The starting design is a 67-residue minibinder set against a PD-(D/E)XK nuclease family protein from Methylobacterium oryzae. Every structure and every shift in binding described here is predicted by computation, and none is measured.

Target sequence: MALSGRVRAGGTDRVVQGRVDRLALTVDTVHLADFKTGRPPEPGAPLPEAEAGQIALYARLLAQIYPGRTIRPVLVWTSGPVLRALGPDDVAAALDRIGIEA

Starting binder sequence: NKEMPLRVKNPSDAKSQREIIDAVDAMLIRYMAEEHNLEVSEEEIEERVRRFREGGGKVTYLFARKQ

Folding the sequences together gives this model.
Amino acid sequence: MALSGRVRAGGTDRVVQGRVDRLALTVDTVHLADFKTGRPPEPGAPLPEAEAGQIALYARLLAQIYPGRTIRPVLVWTSGPVLRALGPDDVAAALDRIGIEA
Amino acid sequence: NKEMPLRVKNPSDAKSQREIIDAVDAMLIRYMAEEHNLEVSEEEIEERVRRFREGGGKVTYLFARKQ
């Protein structure tokens, strides 16, 4: 599914575009999953920053599109397979690392 | 619980590619159901995997809640 929207970085609006591999909706939740073909992180390792940043941007866009719903992002490495969910702190940290304003 | 490991066959096989994606979707559906405190049968999981395949990766109204 294609996504497009705006985020604020360093006092400037920036256009974000991307695609998600899985999007599943309930009445109160938006689940998104992005599939990765590379090497999964080791068990217990921190979320890889590039992948976390990318899906956190998608989560931010989905929150704009579906206001009032809880956004639940997950990364899935298909080579494992390995699933890593991002909690709100993970999303916030990822956006902060790439300079995206709350 | 956080993550549930998924066992799949050799990912380089073309049949294994389809099996991998179906298994990933099944794992994803179990994870999502746990987020909603729902128990899902194997039949329900298979139906949702089919819906992902037929819906091109998008499913609206993933769960109809039972009261």

The binder lays its first helix across the target's strands, where its I21, V24, M27, L28 and Y31 cover a mostly hydrophobic patch formed by target A33, F35, V74, T78, P81 and L83. Binder D25 and E35 form salt bridges with target R22 and R72, respectively. From the second helix, F52 leans on target R22 and A24, and the binder loop from G57 to L62 hydrogen-bonds, backbone to backbone, with target L23 and L25.

Each variant is made from, and compared with, the best design so far, called the template. Residues belong to the binder unless marked as the target's.

E35Q/K58V changes a glutamate that touches target H31 and pairs with target R72, and a lysine lying against target M1 and L23. Predicted binding is stronger, and this variant becomes the template. Both new residues keep the same neighbours, though Q35 gives up the salt bridge. Valine favors an extended backbone and may steady the loop beside the target strand, but either change could be responsible.

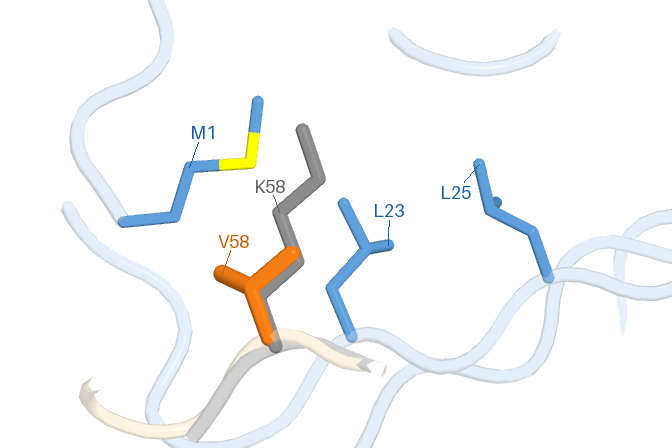
K58V beside target M1, L23 and L25, with the old side chain gray, the new one orange and target residues blue. Dashes in these pictures mark polar contacts in a single prediction; a bond that most other predictions lack is treated as absent in the text.

T60D/F63Y alters loop residues that only graze target L25 and T26, respectively. The modelled interaction gets much weaker. The new side chains are just as peripheral, and V24 gains a contact with target V76, so the contacts do not explain the loss. Aspartate may be a poor fit for a strand-like backbone.

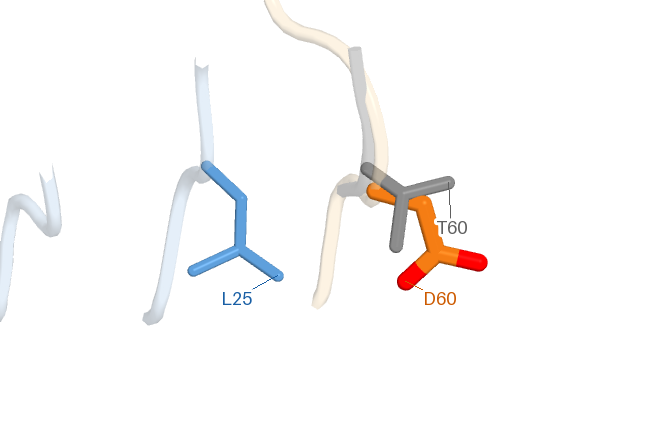
T60D next to target L25.

In I20M/L28M, methionines replace I20, at the fringe of target T78, and L28, which in the template rests on target A33, F35 and V76. This variant underperforms by a wide margin in silico. M20 has no lasting contact, and M28 trades target A33 for R22. A flexible chain may fill the space over that small alanine less well, although position 20 could also contribute.

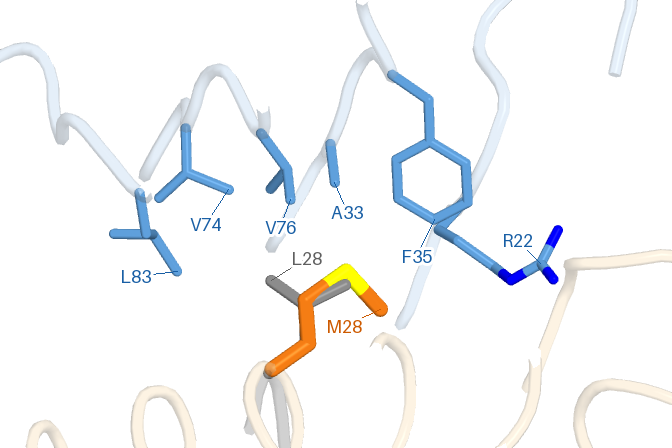
L28M among target R22, A33, F35, V74, V76 and L83.

F52L/T60Q replaces the ring on target R22 and A24, along with the threonine skimming target L25. Predicted binding is essentially unchanged, and the template stays. L52 reaches only target R22, while Q60 remains marginal. The ring's contact with target A24 appears dispensable.

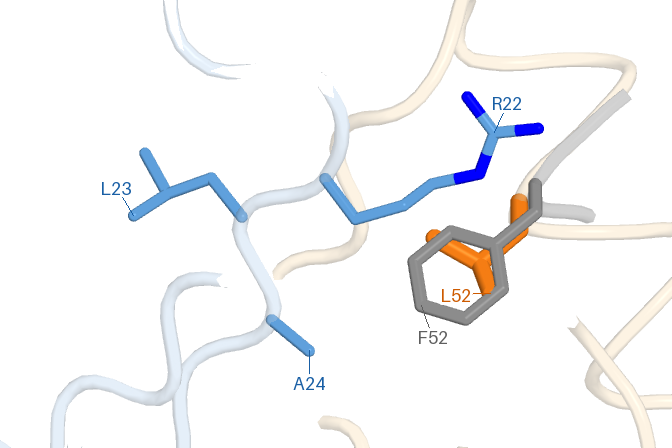
F52L with target R22, L23 and A24.

M4I/G57E changes a methionine that brushes target P81 and a glycine whose backbone bonds to target L23. Predicted binding is far weaker. I4 has no stable partner, and E57 loses the backbone bond, merely grazing target R22. The bond from V59 to target L25 also goes, as do the contacts of F52 with target A24 and Q35 with target R72. Glycine plausibly permits a backbone shape that aligns the whole loop.

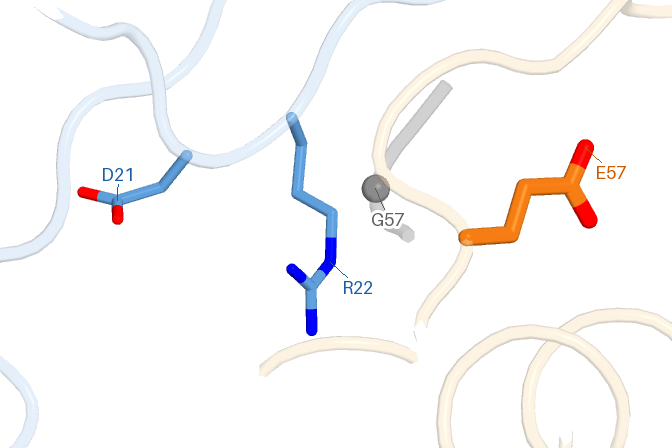
G57E near target D21 and R22.

M4F/L62P alters the same methionine near target P81, plus a leucine that touches target A24 and shares a backbone hydrogen bond with target L25. The variant underperforms in silico. F4 finds no steady contact, and P62 lies against target T26 without the bond, while V59 replaces F52 against target A24. Proline has no amide hydrogen to donate, which probably cuts the strand pairing short.

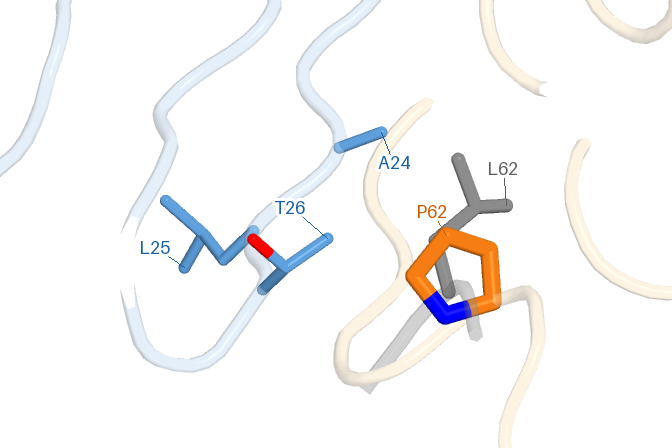
L62P alongside target A24, L25 and T26.

M4V/L28I puts beta-branched residues in place of M4, lightly touching target P81, and L28, seated on target A33, F35 and V76. The modelled interaction gets weaker. V4 is disengaged, and I28 keeps target F35 and V76 but misses A33. M28 misses it too, which suggests that covering this alanine matters.

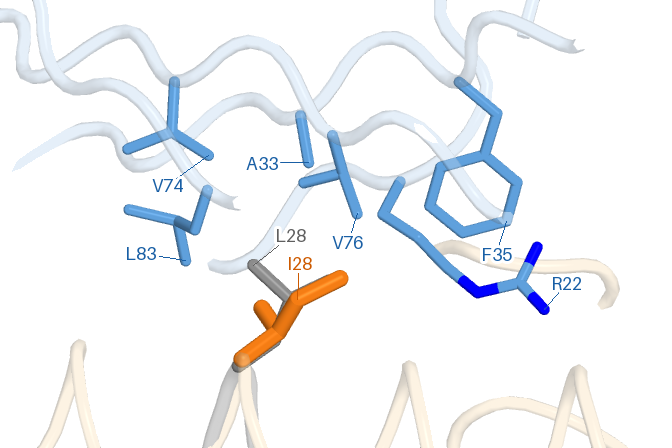
L28I among target R22, A33, F35, V74, V76 and L83.

I20F/V59F introduces rings at I20, which just reaches target T78, and V59, whose backbone bonds to target L23 and L25. Predicted binding is much weaker. Yet the bonds survive, F20 settles on target T78, F59 meets target A24, and Y61 picks up target V27. These contacts give no reason for the drop, though the bulky rings may strain the binder's own fold.

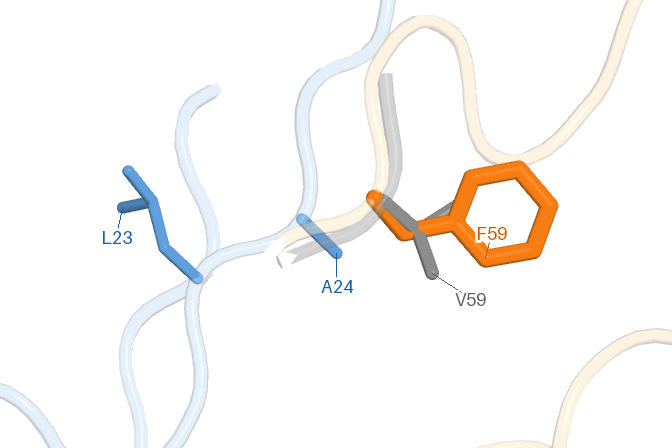
V59F with target L23 and A24.

M27G/L28Y changes adjacent helix residues, the methionine on target P81 and L83 and the leucine on target A33, F35 and V76. The variant outperforms the template in silico and takes its place, carrying E35Q/K58V along. G27 makes no steady contact, Y28 spans target R22, A33 and V74, and Q35 loosens from target H31 and R72. Tyrosine may suit this spot because its ring covers hydrophobic surface while its hydroxyl tolerates polar surroundings. Glycine might make room for it, but the two effects are not separated.

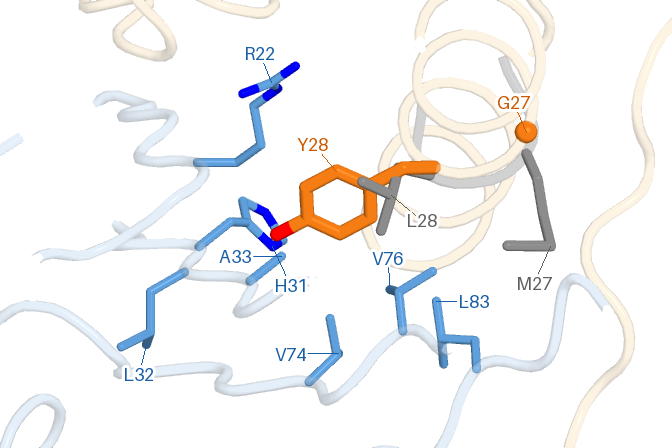
M27G/L28Y with target R22, H31, L32, A33, V74, V76 and L83.

In the new template, L6 rests on target P81 and bonds to its backbone, while D25 pairs with target R22. With L6Y/D25S, the modelled interaction gets far weaker. The binder can no longer be placed reliably, so there are no new contacts to interpret. Losing the salt bridge and crowding the target proline are both plausible causes.

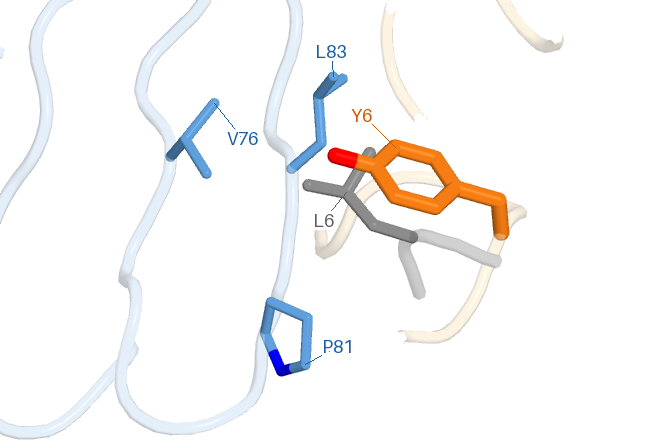
L6Y, with the variant laid onto the earlier design's pose, near target V76, P81 and L83.

A23R/Y31M changes an alanine with no regular partner and a tyrosine covering target V74 and L83. The variant performs on a par with the template in silico and is not kept. R23 skims target P81, M31 holds the tyrosine's contacts, and Y28 adds target L83. Position 31 seems to need hydrophobic bulk more than a ring.

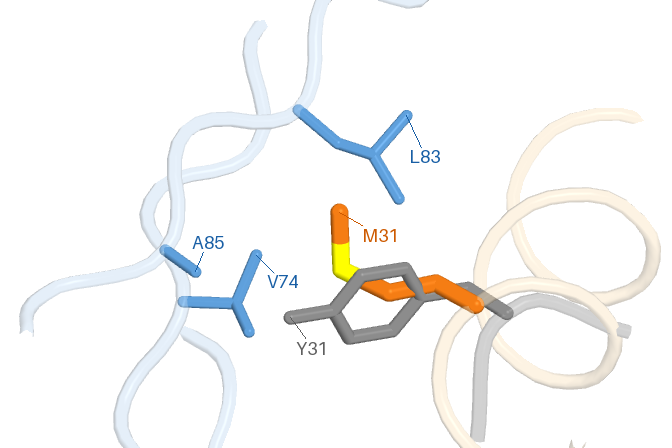
Y31M over target V74, L83 and A85.

F52Y/L62F enlarges F52, on target R22 and A24, and L62, which touches target A24 and bonds to the backbone of target L25. Predicted binding weakens sharply. Y52 retains only target R22, and F62 shifts to target V27 without the bond, although Q35 regains target H31. Since L52 gives up target A24 at no evident cost, disrupted pairing at position 62 is the likelier cause.

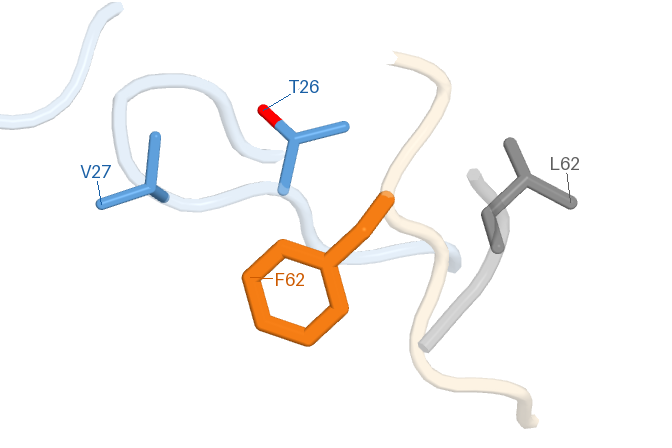
L62F, with the old binder laid onto the new pose, beside target T26 and V27.

M4F/A23R changes M4, whose backbone in this template bonds to target L83, and the unengaged A23. The modelled interaction gets weaker. Neither new residue holds a contact, and the backbone bond disappears, though Q35 gains a hydrogen bond to target R72. A23R also appears in a neutral variant, so suspicion leans toward F4.

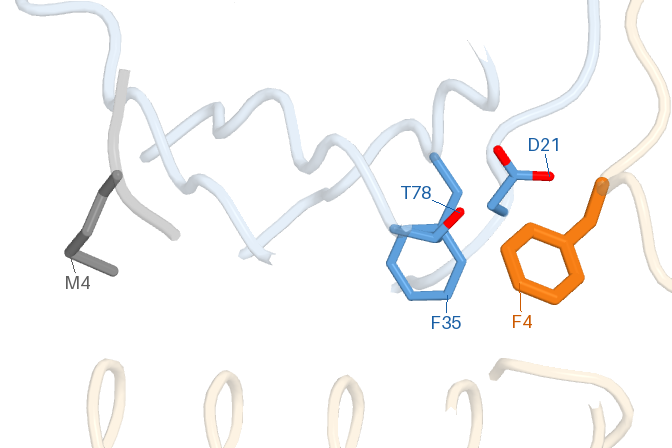
M4F, with the old binder laid onto the new pose, shown with target D21, F35 and T78.

E3L/M4R replaces a glutamate lying against target P43 and R84 and the methionine bonded to target L83. Predicted binding holds about level, so the template is retained. R4 preserves the backbone bond, and L3 extends its reach to target P41, W77 and V82 without a net gain. Arginine, like methionine, is long and flexible, which may be why it stays engaged where isoleucine, valine and phenylalanine do not.

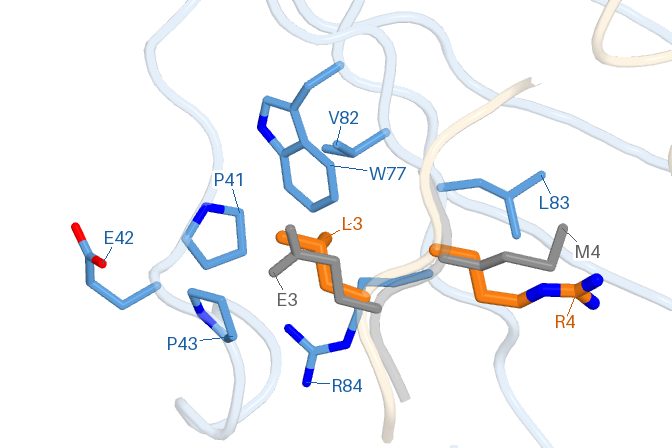
E3L/M4R with target P41, E42, P43, W77, V82, L83 and R84.

V24A/F52M changes the valine nestled among target F35, T78 and P81 and the ring on target R22 and A24. In silico, it underperforms heavily. Binder A24 loses target P81 and M52 keeps only target R22, while I20 and I21 gain target T78 and D25 gains target F35. The helix may resettle unfavorably around the smaller alanine. That seems likelier than an effect of M52, whose contacts match those of the tolerated L52.

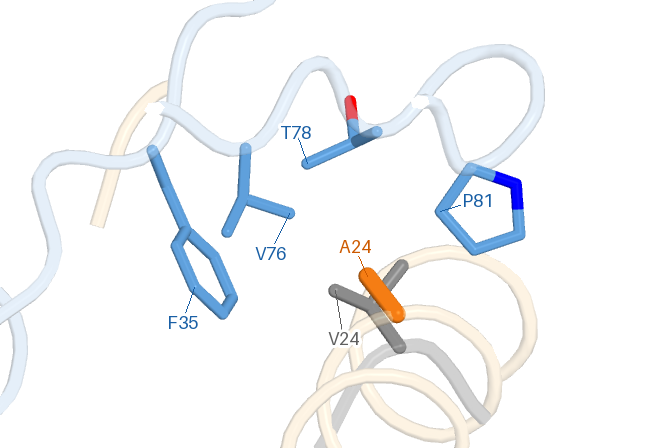
V24A among target F35, V76, T78 and P81.

Y28L/Q35E restores two starting residues, replacing the tyrosine on target R22, A33 and V74 and the glutamine loosely adjoining target H31 and R72. Predicted binding is weaker. L28 keeps target R22 and A33 but not V74, and E35 recovers its salt bridge to target R72. Elsewhere, N1 engages target L47 and R84, and K2 bonds to the backbone of target A85. The result supports Y28 and Q35 as a pair, perhaps through tyrosine's longer reach, without isolating either.

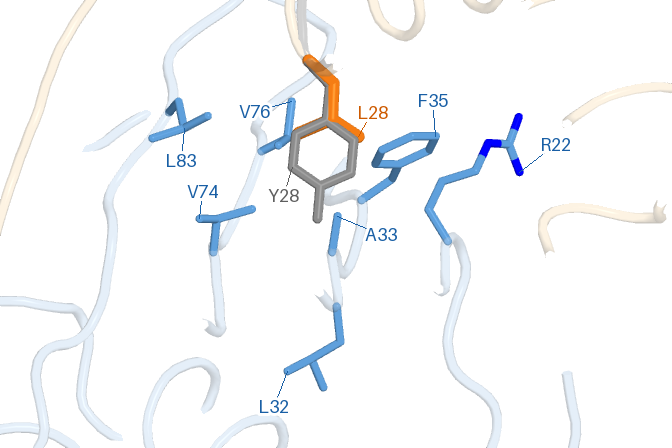
Y28L with target R22, L32, A33, F35, V74, V76 and L83.

The best design overall is therefore M27G/L28Y/E35Q/K58V. It far outperforms the starting design in silico, and its interface is predicted with confidence.

Final binder sequence: NKEMPLRVKNPSDAKSQREIIDAVDAGYIRYMAEQHNLEVSEEEIEERVRRFREGGGVVTYLFARKQ

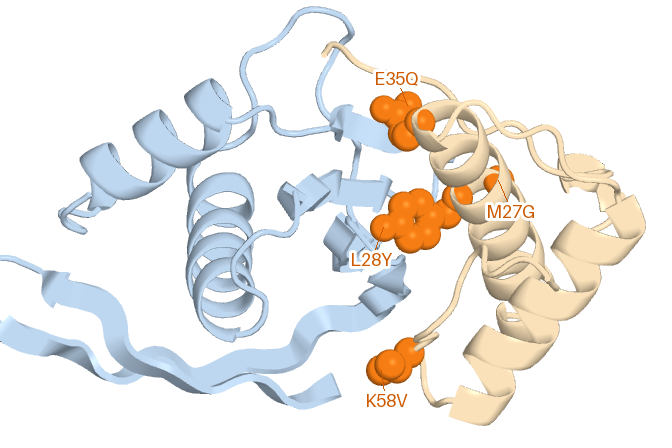
The whole final complex, with the target pale blue, the binder pale orange and the side chains that differ from the start as orange spheres.

Against this target, the predictions favor a helix over the hydrophobic face of the strands, held by backbone pairing from two loops. On the helix, they favor aliphatic I21 and V24 against target F35, a tyrosine at 28 reaching target A33 and V74, and a sizeable hydrophobic residue at 31. M32 and H36 also meet target H31, though neither is varied. An acidic residue at 25 facing target R22 looks worth keeping, whereas the salt bridge from 35 and the side chain at 27 appear expendable. Either phenylalanine or leucine serves at 52.

In the loops, the predictions favor G57, V58, V59 and L62 along target L23 to L25, and a long, flexible residue at 4 with leucine at 6, bonding to target L83 and P81. They disfavor glutamate at 57, proline at 62, aromatic rings at 4, 6, 59 or 62, alanine at 24, and side chains at 28 that leave target A33 uncovered. Because every variant carries two changes, these single-position preferences remain inferences. The broader pattern is that added contacts do not reliably strengthen predicted binding, while every variant that loses backbone pairing underperforms in silico.